# Building a minibinder along a strand of TonB

An exposed β-strand poses a two-part chemical problem. Its backbone offers hydrogen bonds that need a well-aligned partner, while its side chains each have their own demands. On the energy transducer TonB from the Acinetobacter calcoaceticus/baumannii complex, the strand in question mixes aromatic rings with polar and charged groups, and a 71-residue minibinder has to accommodate them all.

Every structure and binding outcome here comes from computation, with nothing measured at the bench.

Target sequence: MGLKTKSILYNGKEYNYIDKGGISITPWLQLPTIKYDHTLLGNKSSSLIALILIDTEGKVEKVEIVKSYGFTEIDNATIEQIVNNAKSKVWTIKGKPIRFATYQKFVFYPF

Starting binder: MEIDIEKFAKKLKELLERRGYIVHSIQAIRHSPNRPTFVIPIQDDDDDDDEVLEEIEEIMDQLYLEMLEEQ

Predicted complex (target, then binder):
Amino acid sequence: MGLKTKSILYNGKEYNYIDKGGISITPWLQLPTIKYDHTLLGNKSSSLIALILIDTEGKVEKVEIVKSYGFTEIDNATIEQIVNNAKSKVWTIKGKPIRFATYQKFVFYPF
Amino acid sequence: MEIDIEKFAKKLKELLERRGYIVHSIQAIRHSPNRPTFVIPIQDDDDDDDEVLEEIEEIMDQLYLEMLEEQ
């Protein structure tokens, strides 16, 4: 596909994708610890990629799993912790708070 | 493993940031006496997830050996 969408619509509200502009910082003020049953992974590393929709107050409105860890329990724990406990900086354009969408990768590495 | 997990996580974050990764935090979940699981919320431009995982493994292995030699 040669076209890029600038935003995604969710419940009638527009969420602007952000580039990794400001690569020197993350959008997060708070990210939760992702607790899960460690026996599910054994000694294998994996990752999850989530698409996260954030409102004008920095609150998470939606998490969509784009790449699964491979285990539903871990995916669900990630969604639940992010929705309940994550907080973003309020992102602005021309001084106005905006809704935005971002991708977040989590790498799980059993050491 | 009897290394300082908090010091390891701090150094790992610094090394990843030098490689151009954006890392919010490194979380250590200690679910056995000897082995943590590290959770690394990371932002990068790379679509090849296997290469990212391999690079992190190499950095972690080298850092572990260096910290053992300090003891």
């Amino acid at each position: 596909m040669g076209l890029k969408t600038k935003s995604i619509l969710y419940n009638g509200k527009e969420y602007n994708y952000i580039d990794k502009g400001g690569i020197s910082i993350t959008p997060w003020l708070q990210l939760p610890t992702i607790k899960y049953d460690h026996t599910l992974l054994g000694n294998k590393s994996s990752s999850l990629i989530a698409l996260i929709l954030i409102d004008t107050e920095g609150k998470v409105e939606k998490v969509e799993i784009v790449k699964s860890y491979g285990f539903t329990e871990i995916d669900n724990a990630t969604i639940e912790q992010i929705v309940n406990n994550a907080k973003s900086k309020v992102w602005t354009i021309k001084g106005k708070p905006i809704r935005f969408a971002t991708y977040q990768k989590f790498v799980f590495y059993p050491f | 493993m009897e290394i300082d997990i908090e010091k390891f996580a701090k150094k790992l974050k610094e090394l990843l940031e030098r490689r151009g990764y954006i890392v919010h935090s490194i979380q250590a979940i200690r679910h056995s006496p000897n082995r943590p699981t590290f959770v690394i919320p990371i932002q990068d431009d790379d679509d090849d997830d296997d290469e990212v995982l391999e690079e992190i493994e190499e950095i972690m292995d080298q850092l572990y050996l260096e910290m053992l030699e300090e003891q």

The binder's second strand pairs with target residues K105 to F111. Its second helix lies over that strand, and a loop containing binder I22 and H24 meets the target near T26. Each variant is compared with the parent, meaning the best design so far.

## R35F+F38V+D45E

Q: What comes of two mutations in the pairing strand and one in the following loop?

A: The trio is predicted to diminish binding. In the parent, binder R35 and F38 rest against target F111, F38 pairs with the backbone of target Y109, and D45 only grazes target K20. The variant has no reliable docked structure, and no single mutation can be blamed.

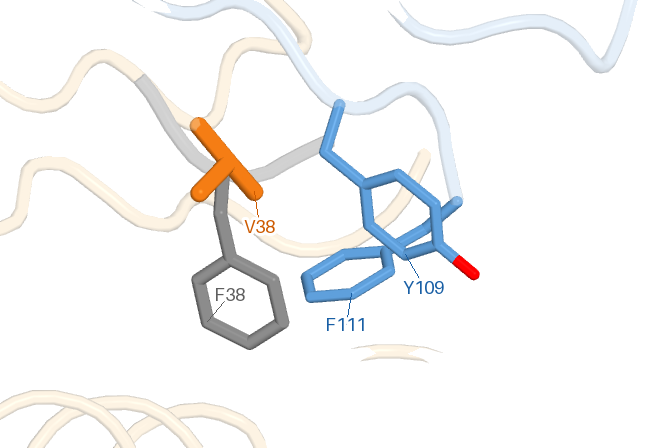
F38V beside target Y109 and F111, with the old side chain gray, the new one orange and target residues blue. Throughout, dashed lines are the polar contacts of just the one model drawn; the text follows the consensus of the predictions, so the two can differ.

## F38H

Q: How does histidine do at binder position 38?

A: F38H is predicted to diminish binding, again leaving the docking uncertain. Histidine is aromatic, but smaller and more polar than phenylalanine, so it is probably a poorer partner for the ring of target F111.

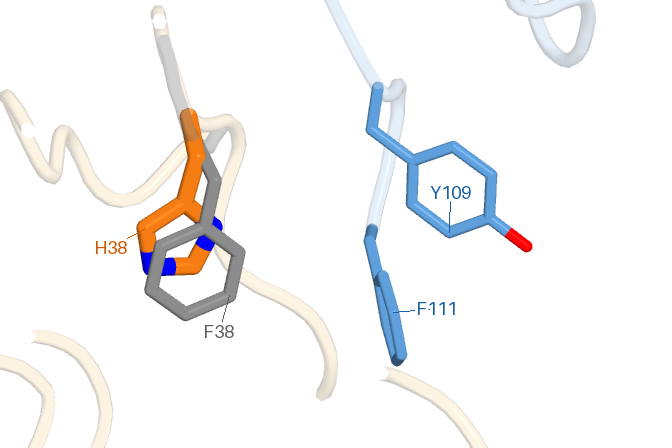
F38H with target Y109 and F111.

## I40P

Q: What does proline do in the middle of the pairing strand?

A: Predicted binding diminishes sharply. Binder I40 shares a backbone hydrogen bond with target V107, whereas the variant cannot be placed with confidence. Proline lacks an amide hydrogen and restricts the backbone, which likely disrupts the pairing.

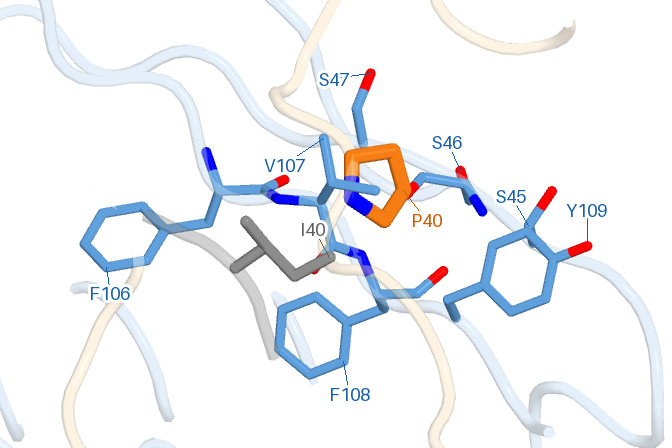
I40P laid onto the parent's pose, near target F106, V107 and F108.

## P36N

Q: What if asparagine replaces the proline early in that strand?

A: This is predicted to boost binding greatly, and the variant becomes the parent. Binder P36 leaned on target F111 and paired with its backbone. N36 keeps the pairing and adds a side-chain hydrogen bond to that backbone, plausibly securing the strand's end. Elsewhere, binder H24 and Q43 gain hydrogen bonds to target T26 and T102, and I40 settles against target V107.

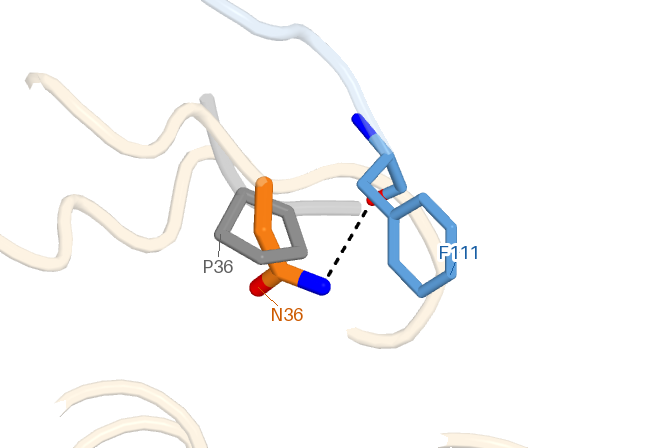
P36N with target F111.

## I40V+D44Y+M60V

Q: How do two valines and a loop tyrosine fare together?

A: They are predicted to diminish binding substantially. Binder V40 still pairs with target V107 but loses the side-chain packing. Y44 touches target I49, Y103 and Q104, giving up the salt bridge to target K105, while V60 retains contact with target Y109 and F111. The lost packing and lost charge are both candidate causes.

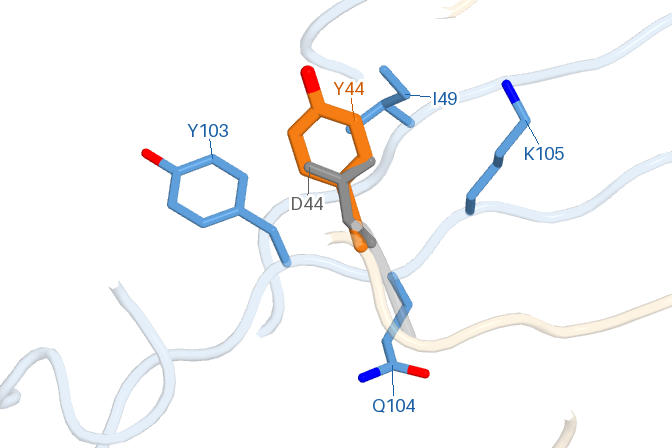
D44Y among target I49, Y103, Q104 and K105.

## I22M

Q: What is the effect of methionine at binder loop position 22?

A: The variant is predicted to diminish binding. Binder I22 lies along target I23 through T26, but M22 reaches only I25, and binder H24 loses its hydrogen bond to T26. The branched isoleucine may hold this loop better than a flexible chain does.

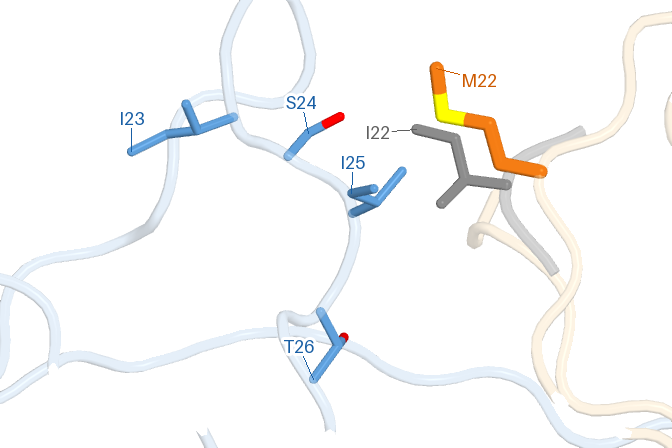
I22M along target I23, S24, I25 and T26.

## N36S

Q: How does serine compare with asparagine at binder position 36?

A: Binding is predicted to diminish steeply. S36 preserves the backbone pairing with target F111 but drops the side-chain hydrogen bond, perhaps because it is too short. Binder I22 and H24 also lose contacts with target T26.

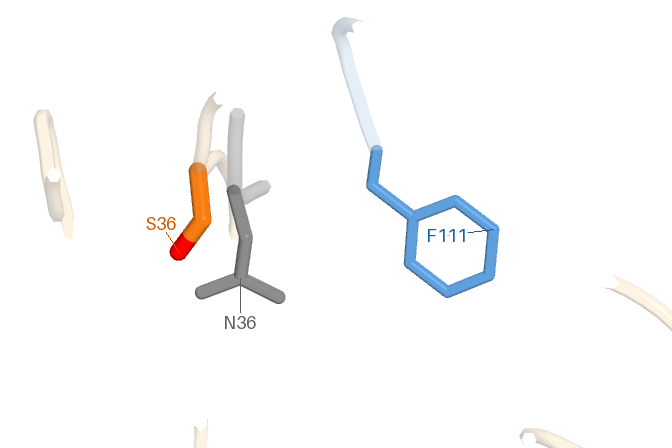
N36S with target F111.

## H24V+R35N+Y64F

Q: What happens when a loop, a strand and a helix change at once?

A: The combination is predicted to diminish binding. Binder V24 stays against target W28 and L31 but cannot hydrogen-bond to target T26. N35 gives up the arginine's hydrogen bonds to target G42 and N43, and F64 meets target F111 as the tyrosine did. Either polar loss could matter.

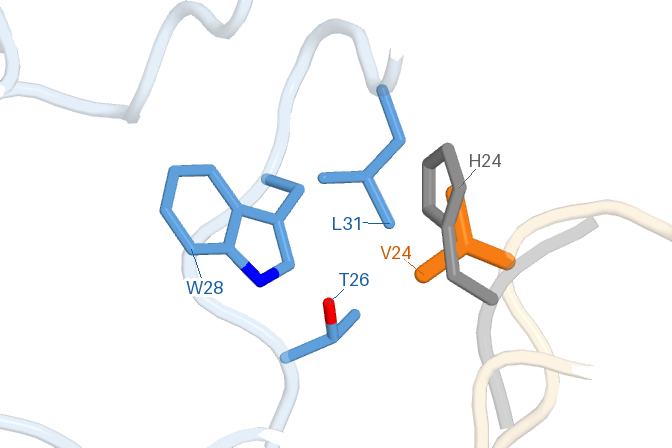
H24V near target T26, W28 and L31.

## I40K+D45E+D47E

Q: What about a lysine in the strand and two longer acids in the loop?

A: Together they are predicted to diminish binding heavily, and no dependable complex emerges. In the parent, binder I40 sits on target V107, D45 touches target K20, and D47 has no consistent partner. A charge beside the hydrophobic V107 is a plausible cause, though this variant does not isolate it.

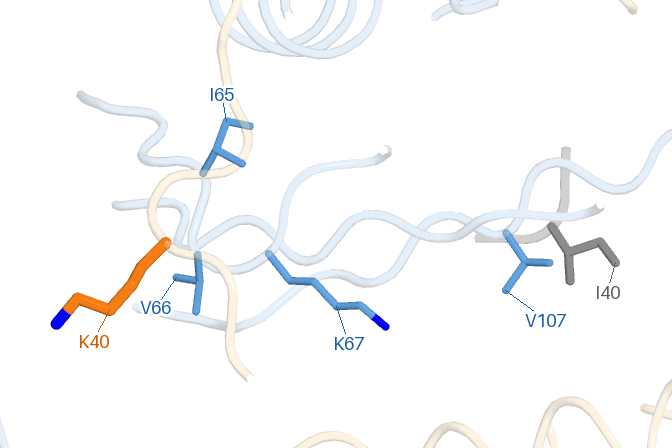
I40K laid onto the parent's pose, near target I65, V66, K67 and V107.

## H24I

Q: What does isoleucine do at binder position 24?

A: It is predicted to diminish binding by a wide margin. The histidine hydrogen-bonds to target T26 and nestles against W28 and L31, while isoleucine merely touches T26. Binder Q43 also loses its hydrogen bond to target T102.

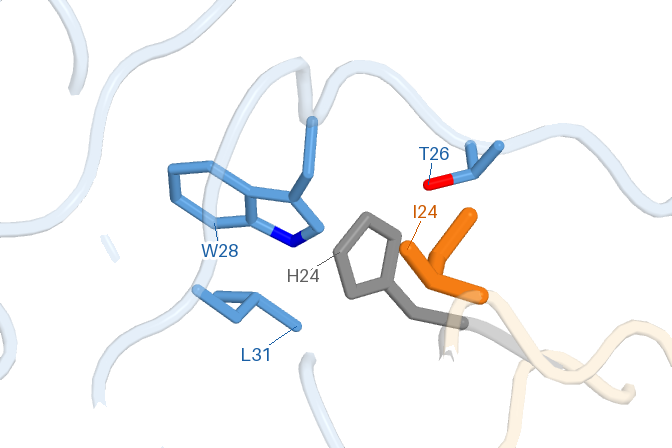
H24I with target T26, W28 and L31.

## H24L

Q: And leucine at the same position?

A: Here too, predicted binding diminishes greatly. The binder shifts, and L24 meets target I25 in place of the histidine's partners. All the aliphatic replacements lose the hydrogen bond to target T26, suggesting that this spot suits a flat ring with polar atoms.

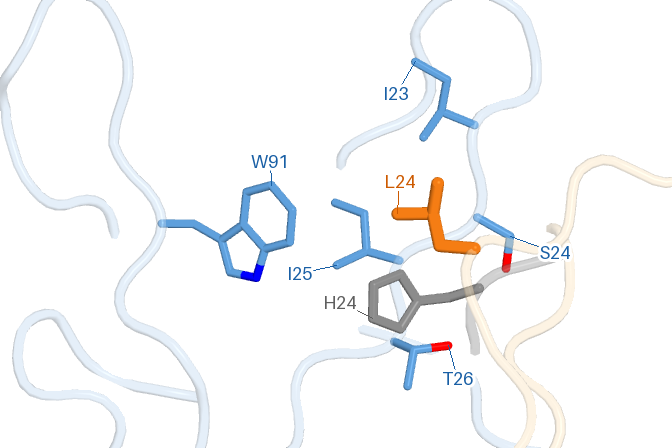
H24L near target I25, T26 and W91, with the old binder laid onto the new pose.

## I42A

Q: What follows from alanine at the far end of the pairing strand?

A: I42A is predicted to diminish binding severely. The backbone of binder I42 hydrogen-bonds to target Q104 and K105. A42 touches target Y103, Q104 and K105, but those bonds vanish as the binder moves. A larger side chain probably helps keep the strand aligned.

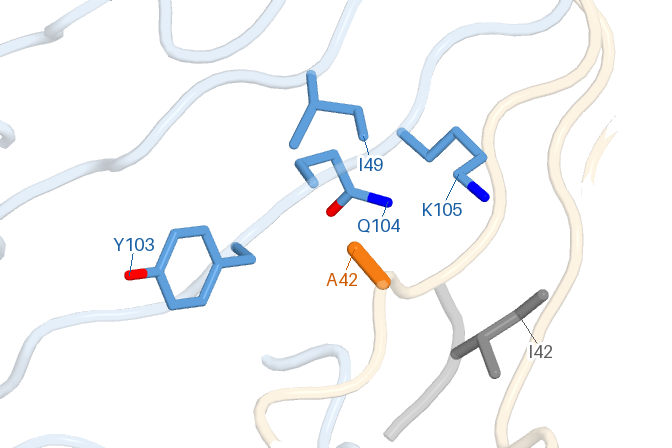
I42A by target I49, Y103, Q104 and K105, with the old binder laid onto the new pose.

## I56E

Q: How does glutamate fare at position 56 of the binder's second helix?

A: The mutation is predicted to diminish binding considerably. Binder I56 covers target V107 and Y109. E56 instead forms a salt bridge with target K105 in a shifted pose, which apparently does not repay the lost hydrophobic packing.

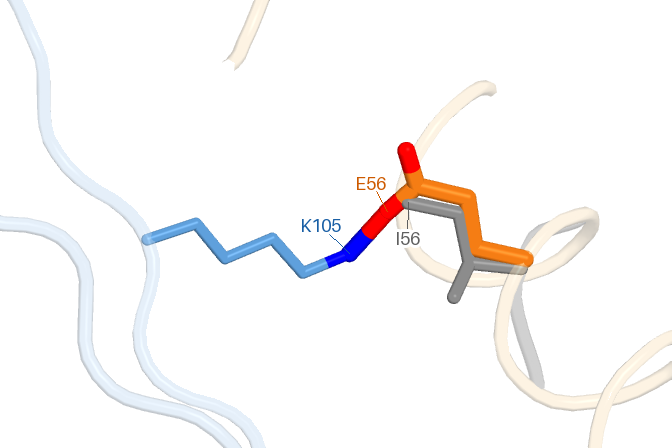
I56E with target K105, the old binder laid onto the new pose.

## E57K

Q: What about reversing the charge one residue along?

A: The reversal is predicted to boost binding, so E57K is carried forward. Binder E57 lay against target Y109, which K57 hardly reaches. The contacts do not explain the gain.

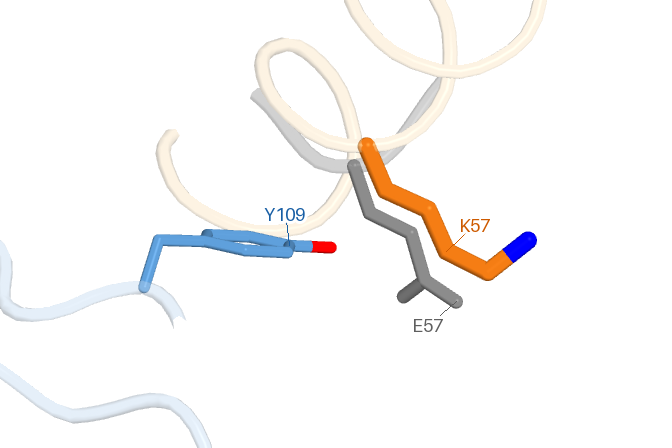
E57K with target Y109.

## D44P

Q: What does proline do in the loop after the pairing strand?

A: Predicted binding is essentially unchanged, and the parent stays. Binder P44 trades the salt bridge with target K105 for packing along target Y103, Q104 and K105. The two kinds of contact may roughly balance.

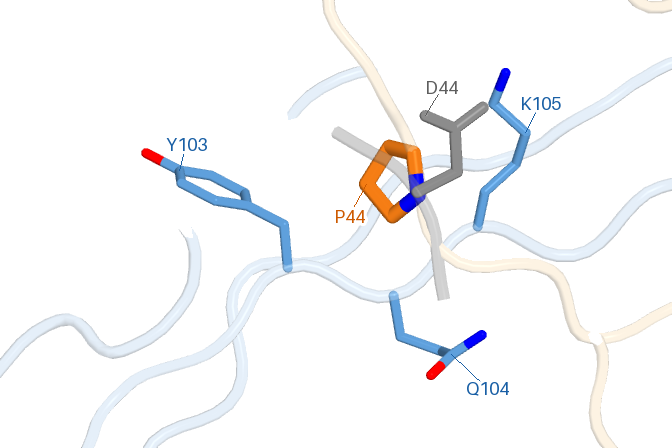
D44P along target Y103, Q104 and K105.

## I42R

Q: How does arginine do at binder position 42?

A: It is predicted to diminish binding drastically. R42 keeps the backbone hydrogen bonds to target Q104 and K105 but brings a positive charge close to that lysine, so repulsion is a likely cause. Binder I40 also loses its packing on target V107.

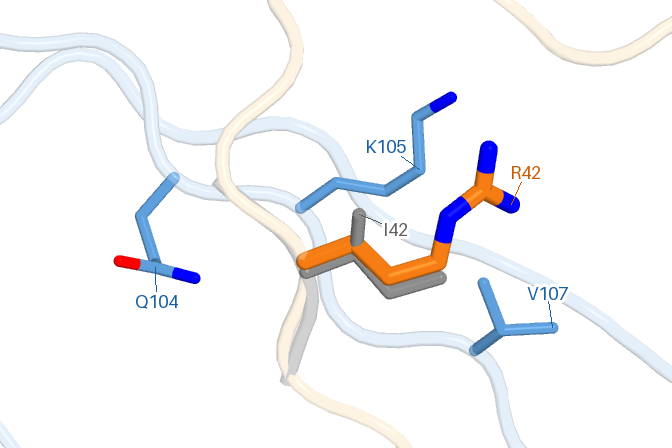
I42R near target Q104, K105 and V107.

## I42M+D44P+M60L

Q: What results from combining methionine in the strand, proline in the loop and leucine in the helix?

A: This set is predicted to boost binding, and all three mutations are kept. Binder M42 preserves the backbone bonds and adds packing on target K105 and V107. P44 rests on target Y103 and K105, while L60 keeps target Y109 but leaves F111. Since D44P alone made little difference, the gain probably involves I42M, M60L or an interplay among the three.

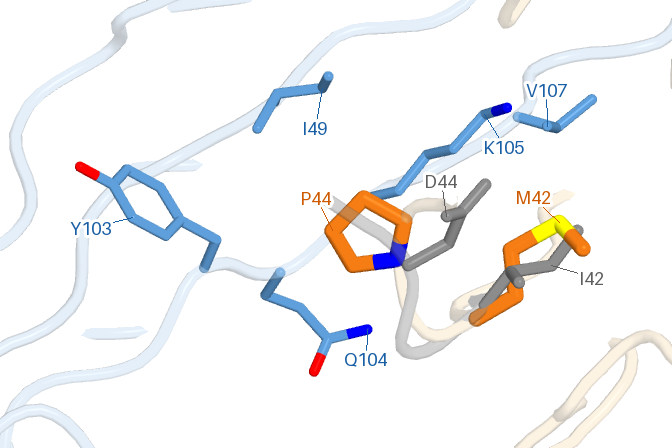
I42M and D44P among target I49, Y103, Q104, K105 and V107.

## The resulting design

The best design carries P36N+I42M+D44P+E57K+M60L. Its interface is modelled with confidence, and it is predicted to bind far better than the starting design.

Final binder: MEIDIEKFAKKLKELLERRGYIVHSIQAIRHSPNRNTFVIPMQPDDDDDDEVLEEIKEILDQLYLEMLEEQ

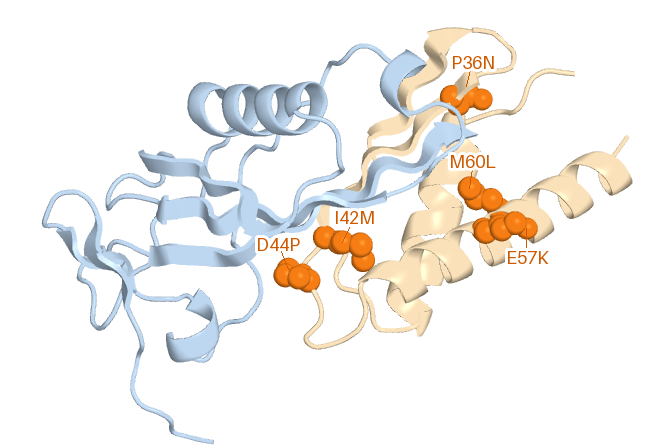
The whole final complex, with the target pale blue, the binder pale orange and side chains that differ from the start as orange spheres.

## What this target wants

The predictions favor an unbroken strand pairing, with binder positions 36, 38, 40 and 42 bonded to the backbones of target F111, Y109, V107 and K105. Asparagine is preferred over proline or serine at 36, although its extra hydrogen bond is absent from the final model. Phenylalanine suits 38, isoleucine suits 40, and 42 does best with a sizeable nonpolar side chain such as methionine or isoleucine.

Around that strand, the models favor isoleucine at binder position 22 and histidine at 24. In the helix, nonpolar residues at 56 and 60 cover target Y109, and lysine is preferred to glutamate at 57. Binder D49, never mutated here, forms salt bridges with target K67 and K105, while position 44 accepts aspartate or proline.

The predictions argue against proline at binder position 40, histidine at 38, aliphatic residues at 24, alanine or arginine at 42, and an acid at 56.